The target was a SnoaL-like protein from Bacteroidota, possibly a single domain of it. The site combined strands and loops with a helical surface bearing both hydrophobic and charged side chains.

Target sequence: MKQEKSTIESRIKAFFTAYEKRYADALAGSIDVEATAAAFAEEFIEANPFGVHAGRNDEELRKVIPKGMEFYREIGTKSMEVGNLSITTLDPLHYLAKVHWRATYRQKDKDDLLIEFDVIYFLQDIGQKLKIFAYITGDERGVMKEHGLID

Starting 88-residue minibinder: MSLKELKKKLKELKKRFIEKMRNPDDSDDPEALAILAPPFMFFFFRLMVRLEELEDDDDDDDDDEEEEVIEEAIEYLEAMFEFFESNR

Structure prediction before any mutation:
């Protein structure tokens, strides 16, 4: 039976809207650790320019989440907002979401610093529950430019 | 490198990132600061948690897991320092 109230596209957009809201709440001092952890699969992969690392959705992740928010507050993070989002269907259970983030940071005696970047998320949808099972972070264009590989 | 020295280096890295985000130089490339921008840096924060939970004690068992955590942390922090320096 087809679910007529939402599409996979709308559900993925809502997933990242909720992610955005949890981040904003956490910056304001209200961390929902369980809801944040619930966004991740039982096992997941983080890839960035410094390596590829596996994580588990366990008690350590629940310590990692508030540690991360402490760090983001310390560096002056003011907001983390979702911009454009593009979705690619890989198969009926798996999706790639490229999310454009806009982050702002408070600076001493200056206007806020704006940093924009993309994160590529791999999502599994089983039982109408979306979970991140891998994500890719980092600015490949900046790294290539530094090494003279592109303009 | 001792665990105490590694924890000190991690604190230095944090302090440096805080300074760069709060008061970047005119020569700093803001996109080079993007390494800390993603909303979740699982492995980096896990290193912080694990290093804080390790004790510098005299029960000197050569724990392979502890040595792996220390070696991973050194490798990761050095890569981050190098990336940060290369974008000045």
């Amino acid at each position: 039976m087809k679910q007529e109230k939402s599409t996979i596209e709308s559900r993925i957009k809502a997933f990242f809207t909720a992610y955005e809201k949890r981040y904003a709440d956490a910056l304001a001092g209200s961390i929902d650790v369980e809801a944040t952890a619930a966004a991740f699969a039982e096992e997941f992969i983080e890839a960035n320019p410094f390596g590829v690392h596996a994580g588990r959705n366990d008690e350590e992740l629940r310590k990692v989440i508030p540690k991360g928010m402490e760090f983001y507050r310390e560096i002056g993070t003011k907001s983390m907002e979702v911009g454009n989002l593009s979705i690619t269907t890989l198969d009926p259970l798996h999706y790639l979401a490229k999310v454009h983030w806009r982050a702002t940071y408070r600076q001493k005696d200056k206007d806020d610093l704006l940093i924009e970047f993309d994160v590529i998320y791999f999502l599994q949808d089983i039982g109408q529950k979306l979970k991140i099972f891998a994500y890719i972070t980092g600015d490949e264009r900046g790294v290539m430019k530094e090494h003279g590989l592109i303009d | 490198m001792s665990l105490k020295e590694l924890k000190k280096k991690l604190k230095e890295l944090k302090k440096r990132f805080i300074e760069k985000m709060r008061n970047p130089d005119d020569s700093d490339d803001p996109e080079a600061l993007a390494i800390l921008a993603p909303p979740f840096m699982f492995f980096f924060f896990r290193l912080m948690v694990r290093l804080e939970e390790l004790e510098d004690d005299d029960d000197d068992d050569d724990d392979d897991e502890e040595e792996e955590v220390i070696e991973e942390a050194i490798e990761y922090l050095e890569a981050m320092f190098e990336f940060f320096e290369s974008n000045r």

Initially, binder helices 1 and 2 lay against target Ile75 and Ile115, respectively, and the following loop reached target Tyr72. Helix 3 ran along target Glu60 to Phe71, and helix 4 covered target Phe50. All structures were computed rather than measured, and the binding changes reflect how a structure prediction model rated each variant's interface. Each candidate carried binder substitutions made on, and compared with, the best design so far.

## Candidate 1: M41H + M48W

Binder Met41 packed against target Phe71 and Tyr72, and Met48 against target Lys67 and Phe71. Replacing both was predicted to make binding much worse. The binder shifted, and His41 hydrogen-bonded to target Tyr105, but Trp48 found no stable partner. Neither ring retained the Phe71 contact, which may have suited flexible methionines better.

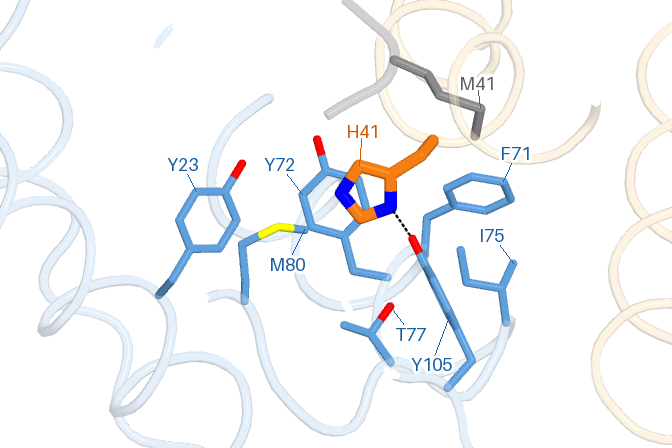
M41H near target Phe71, Tyr72 and Tyr105, with the old binder overlaid on the new pose (old side chain gray, new orange, target residues blue). Throughout, dashed lines are the polar contacts of just the one model drawn; the discussion ignores those that don't recur across predictions.

## Candidate 2: A34L + E53D

Binder Ala34 grazed target Ile115, while Glu53 formed a salt bridge with target Lys63. The candidate was predicted to bind worse. Leu34 packed against Ile115, but Asp53 lost the bridge, probably because aspartate has less reach. Helix 1 also lost contacts, and neither substitution could be singled out.

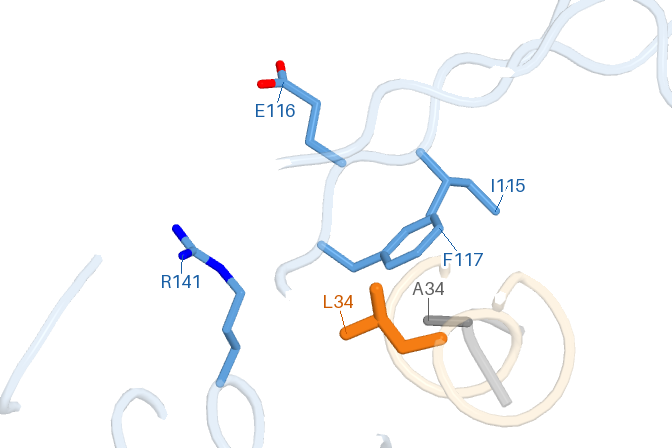
A34L beside target Ile115 and Phe117.

## Candidate 3: E31M + L33A

Binder Glu31 sat near the like-charged target Asp139, and Leu33 rested on target Ile115. Predicted binding worsened. Met31 packed against target Glu140 and Met144, and Ala33 still reached Ile115, but binder Met21 left target Tyr105. Relief of the charge repulsion may not have offset the smaller hydrophobic side chain at position 33.

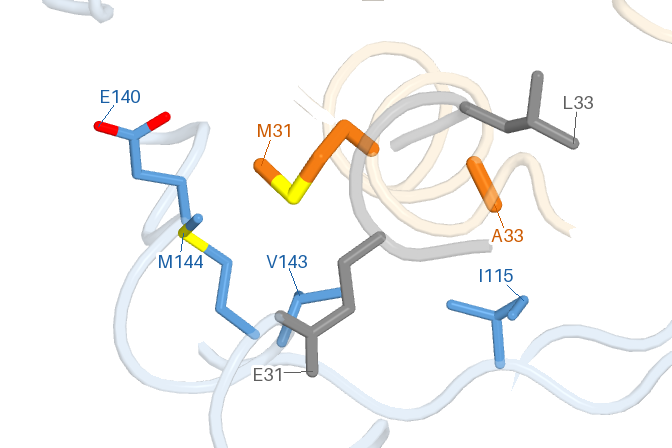
E31M + L33A near target Ile115, Glu140 and Met144, with the old binder overlaid on the new pose.

## Candidate 4: P24L + F44Y

Binder Pro24 lay at the fringe of target Gln107 and Lys110, and binder Phe44 packed against target Phe71. Predicted binding was essentially unchanged, so the starting design was retained. Leu24 made backbone hydrogen bonds to both loop residues, whereas Tyr44 only brushed Phe71. Gain and loss may have cancelled.

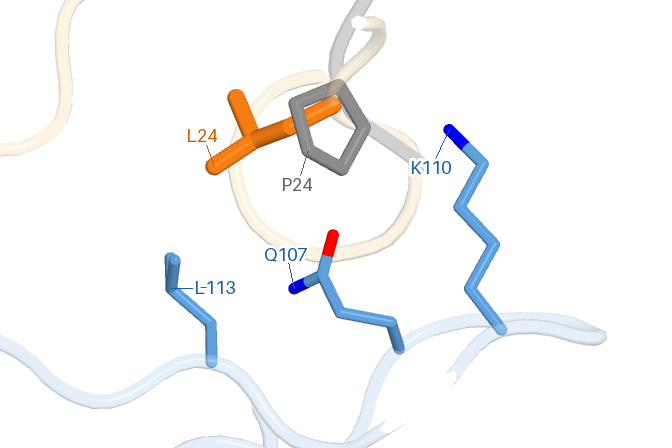
P24L beside target Gln107 and Lys110.

## Candidate 5: F17L + N87D

Binder Phe17 and Asn87 made only glancing contact with target Phe71 and Glu146, respectively. This candidate was predicted to bind about as well as the start and was not kept. Leu17 remained marginal and Asp87 merely skimmed target Lys145, consistent with both positions contributing little.

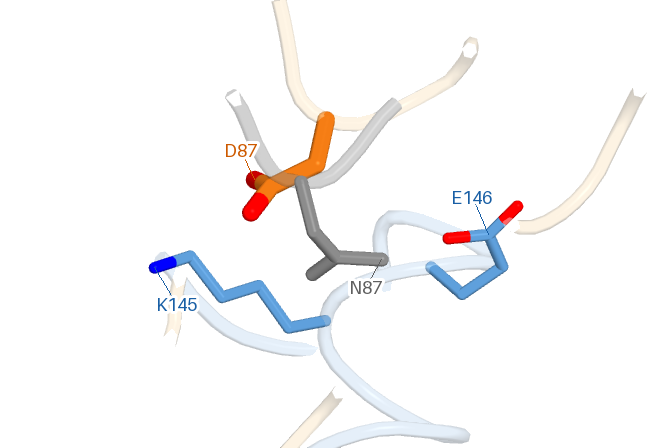
N87D near target Lys145 and Glu146.

## Candidate 6: P38R

Binder Pro38, in the central loop, packed against target Thr137 and made a backbone hydrogen bond to target Tyr72. With arginine, the design was predicted to bind better and became the best design so far. Arg38 kept the hydrogen bond and packed against target Gly138, while binder Glu31 no longer sat near target Asp139. Removing the rigid proline may have let the loop settle more favorably; no salt bridge from Arg38 was evident.

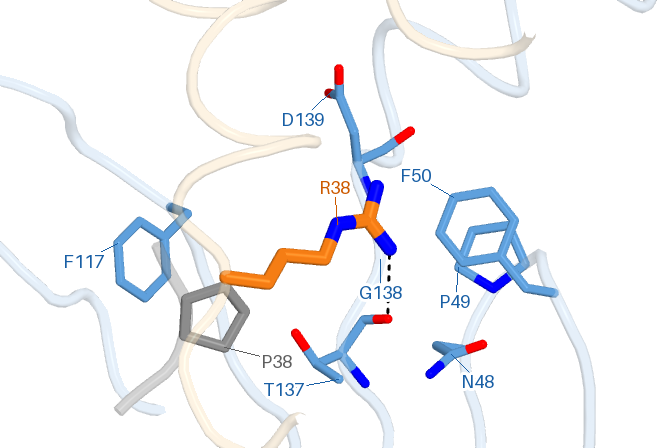
P38R among target Pro49, Thr137, Gly138 and Asp139.

## Candidate 7: P30L + F40I

In the P38R design, binder Pro30 lightly touched target Leu114 and Ile115. Binder Phe40 packed against target Tyr135, with a backbone hydrogen bond to target Tyr72. Much worse binding was predicted for the pair. Leu30 stayed peripheral, and Ile40 kept both contacts and added target Tyr121, but binder Pro24 and Asp26 disengaged from target Lys110. A branched aliphatic side chain may suit this tyrosine-lined pocket less than a flat ring, although P30L could also have been responsible.

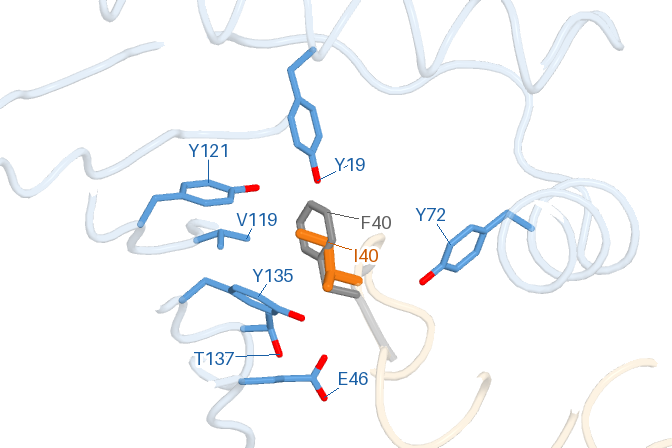
F40I among target Tyr72, Tyr121 and Tyr135.

## Candidate 8: R22F + E52Q

Binder Arg22 hydrogen-bonded to the backbone of target Glu74 and Arg106, and Glu52 paired with target Lys67. The substitutions were predicted to worsen binding. In a shifted pose, Phe22 lay against target Gln107 and Lys108, and Gln52 had no lasting contact. Either loss could have mattered: phenylalanine lacks side-chain hydrogen-bond donors, and glutamine lacks the charge for a salt bridge.

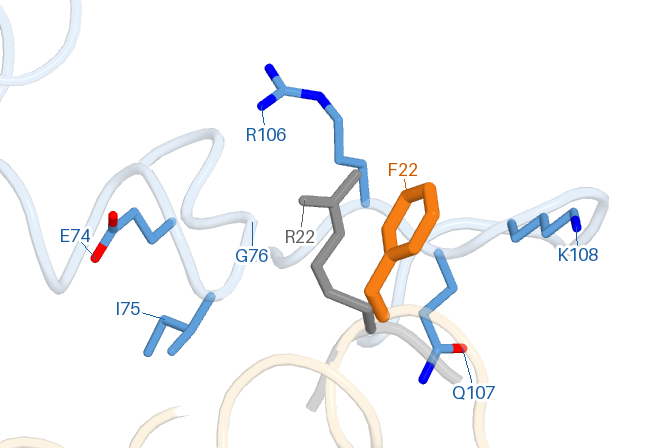
R22F near target Glu74, Arg106, Gln107 and Lys108.

## Candidate 9: L33K + A34V

Binder Leu33 now skimmed target Leu113 and Ile115, while Ala34 packed against target Phe117. This candidate was predicted to bind far worse. Lys33 hydrogen-bonded to the backbone of target Ile75, and Val34 contacted Ile115 instead of Phe117. A charge beside this hydrophobic patch, or added bulk at position 34, may have disturbed the seating of helix 2.

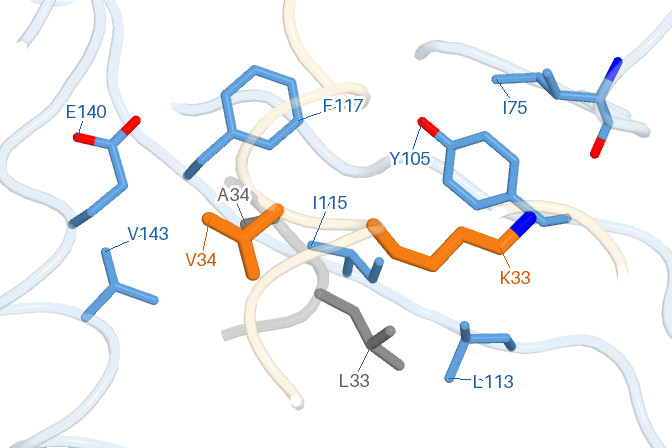
L33K + A34V near target Ile75, Ile115 and Phe117.

## Candidate 10: Y76L

Binder Tyr76, in helix 4, hydrogen-bonded to target Asn48 and packed against target Phe50. With leucine there, predicted binding was much worse. The pose changed, the hydrogen bond disappeared, and Leu76 scarcely reached Phe50. Tyrosine probably suited this spot by supplying both a broad ring and a hydroxyl.

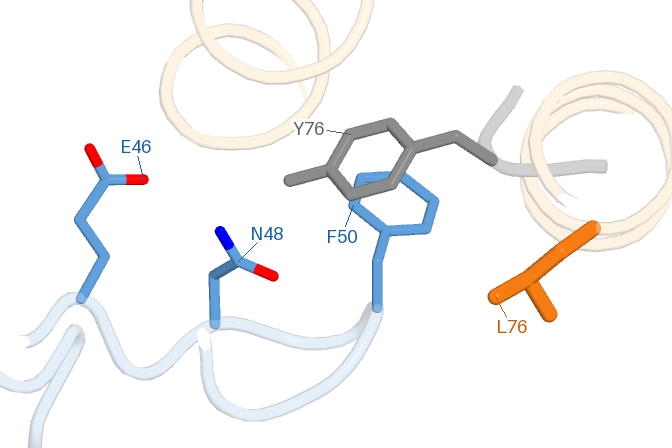
Y76L beside target Asn48 and Phe50.

## Candidate 11: F43L + E52R

Binder Phe43 lay against target His53 and made a backbone hydrogen bond to target Glu46; binder Glu52 bridged to target Lys67. The prediction was for far worse binding. The binder moved and Leu43 lost its contacts. Arg52 paired with target Glu60 but placed a positive charge near Lys67. Repulsion and lost ring packing could both have contributed.

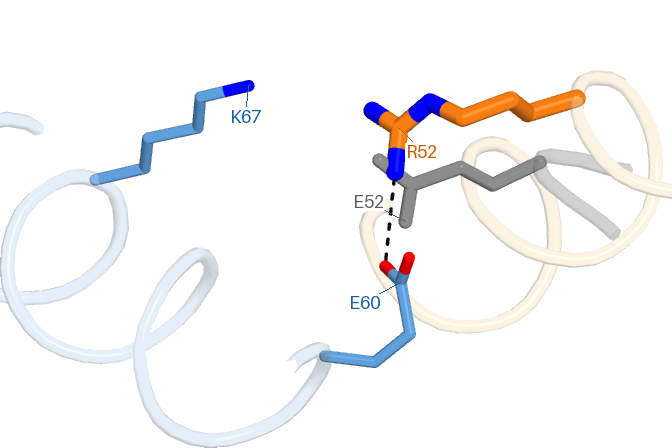
E52R near target Glu60 and Lys67, with the old binder overlaid on the new pose.

## Candidate 12: F83S

Binder Phe83 spanned target Pro49, Phe50, Val143 and Glu146. The serine variant was predicted to bind worse. Ser83 made no persistent contact and the binder repositioned, suggesting that a large nonpolar side chain had helped hold helix 4 across this patch.

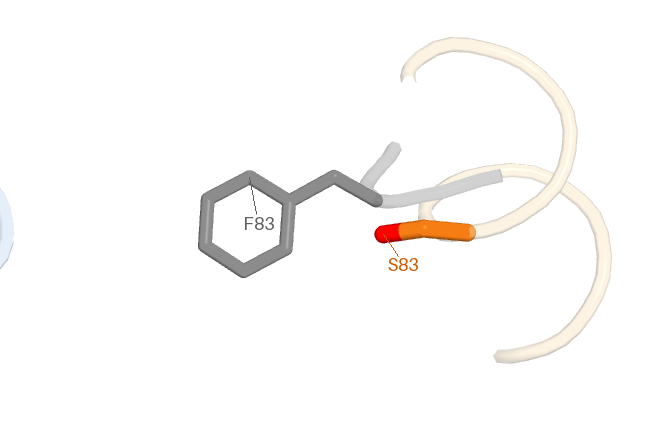
F83S, with the old binder overlaid on the new pose and no target residue close enough to draw.

## Candidate 13: M80V

Binder Met80 also rested on target Phe50. Predicted binding was worse with valine. The pose shifted, and Val80 met target Met144 instead. Shorter, branched and less suited to helices, valine probably could not reproduce methionine's fit against the ring.

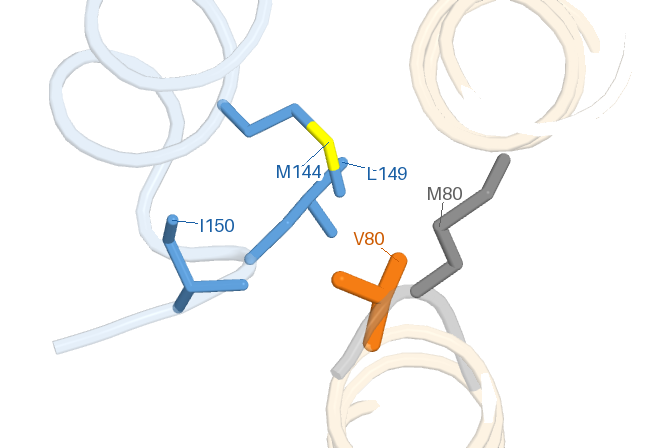
M80V near target Met144, with the old binder overlaid on the new pose.

## Candidate 14: M21R

Binder Met21, in helix 1, packed against target Ile75 and Tyr105. Arginine was predicted to make binding much worse. The complex could not be modelled with confidence, so no new contacts could be assigned. Burying a charge in this largely hydrophobic groove was a plausible cause.

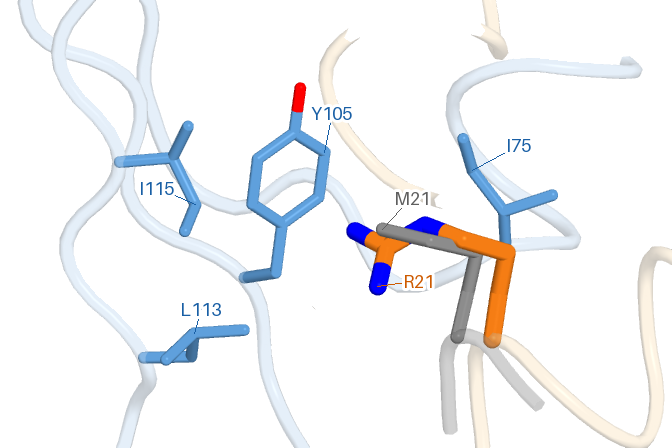
M21R near target Ile75, Tyr105, Leu113 and Ile115.

## Candidate 15: D29P + F40H

Binder Asp29 formed a salt bridge with target Arg141, and Phe40 contacted target Tyr135 and, through its backbone, target Tyr72. The candidate was predicted to bind better, and both substitutions joined P38R in the best design so far. Pro29 had no regular target contact. His40 kept the earlier contacts, added packing against target Val119, Tyr121 and Thr137, and hydrogen-bonded to Tyr121. A polar ring plausibly matched this hydroxyl-rich pocket, though proline may also have helped by stiffening the loop before helix 2.

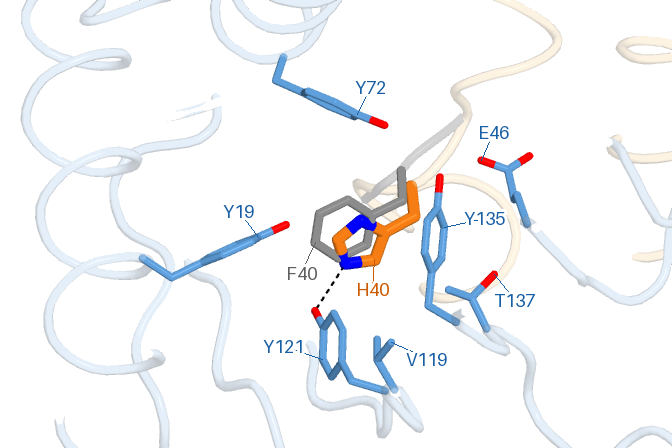
F40H among target Val119, Tyr121, Tyr135 and Thr137.

## Candidate 16: K4E

Binder Lys4, early in helix 1, had no sustained target contact. Reversing its charge made no appreciable difference to predicted binding, and the substitution was not retained. Glu4 likewise stayed clear of the target, which probably explained the tolerance.

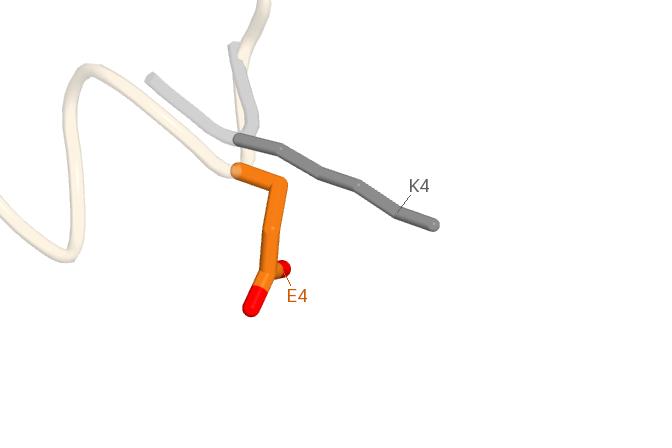
K4E, with no target residue close enough to draw.

## Candidate 17: M48W

Binder Met48, which packed against target Lys67, was now replaced alone. The design was predicted to bind much worse. Trp48 still touched Lys67, but binder Pro39 lost target Met80 and His40 lost target Thr137. The local contact did not explain the decline; the bulky indole may have disturbed the wider fit, and could also have contributed in candidate 1.

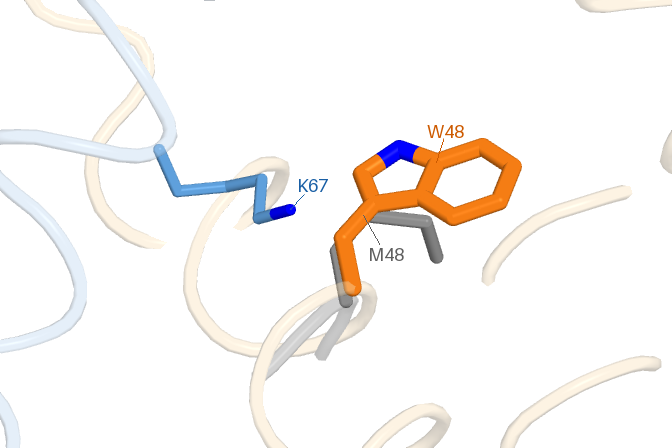
M48W beside target Lys67.

## Candidate 18: I18W + N87S

Binder Ile18 packed against target Glu74 and Ile75, while Asn87 grazed target Gly142. Binding was predicted to be far worse. Trp18 traded that packing for a hydrogen bond to the Glu74 backbone, binder Phe17 left Ile75, and Ser87 made no stable contact. Since position 87 was peripheral, crowding by tryptophan was the likelier cause, although it was not tested alone.

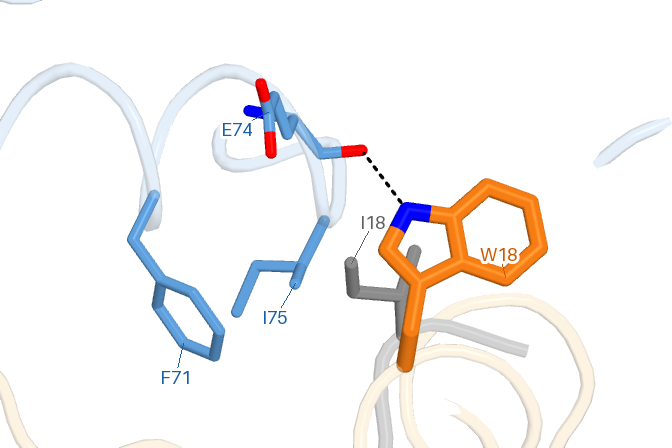
I18W near target Phe71, Glu74 and Ile75.

## Final design and target preferences

The best design was candidate 15, D29P + P38R + F40H. It had a confidently modelled interface and was predicted to bind better than the start.

Final sequence: MSLKELKKKLKELKKRFIEKMRNPDDSDPPEALAILARPHMFFFFRLMVRLEELEDDDDDDDDDEEEEVIEEAIEYLEAMFEFFESNR

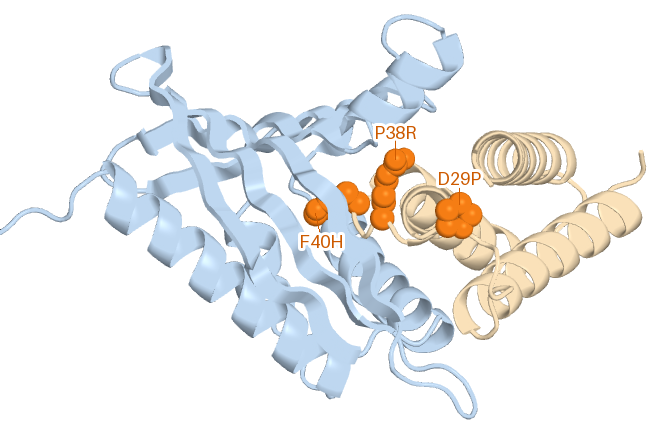
The final complex, with the target pale blue, the binder pale orange and side chains differing from the start as orange spheres.

The predictions favored a central binder loop with backbone hydrogen bonds to target Tyr72, arginine over proline at position 38 and, less certainly, a polar ring at position 40 facing target Tyr121. Around it, they favored binder Tyr76 against target Asn48 and Phe50, supported by the long or aromatic hydrophobes Met80 and Phe83. Medium-sized nonpolar residues at binder positions 18 and 21 appeared to suit target Ile75, and methionine suited position 48. Binder Phe42 and Phe45 also packed extensively but were never varied.

Paired substitutions tentatively supported keeping binder Arg22, Leu33, Ala34 and Phe43, along with Glu52 and Glu53 opposite target Lys67 and Lys63. The predictions argued against smaller side chains on target Phe50, arginine at binder position 21, and tryptophan at position 48 and probably 18.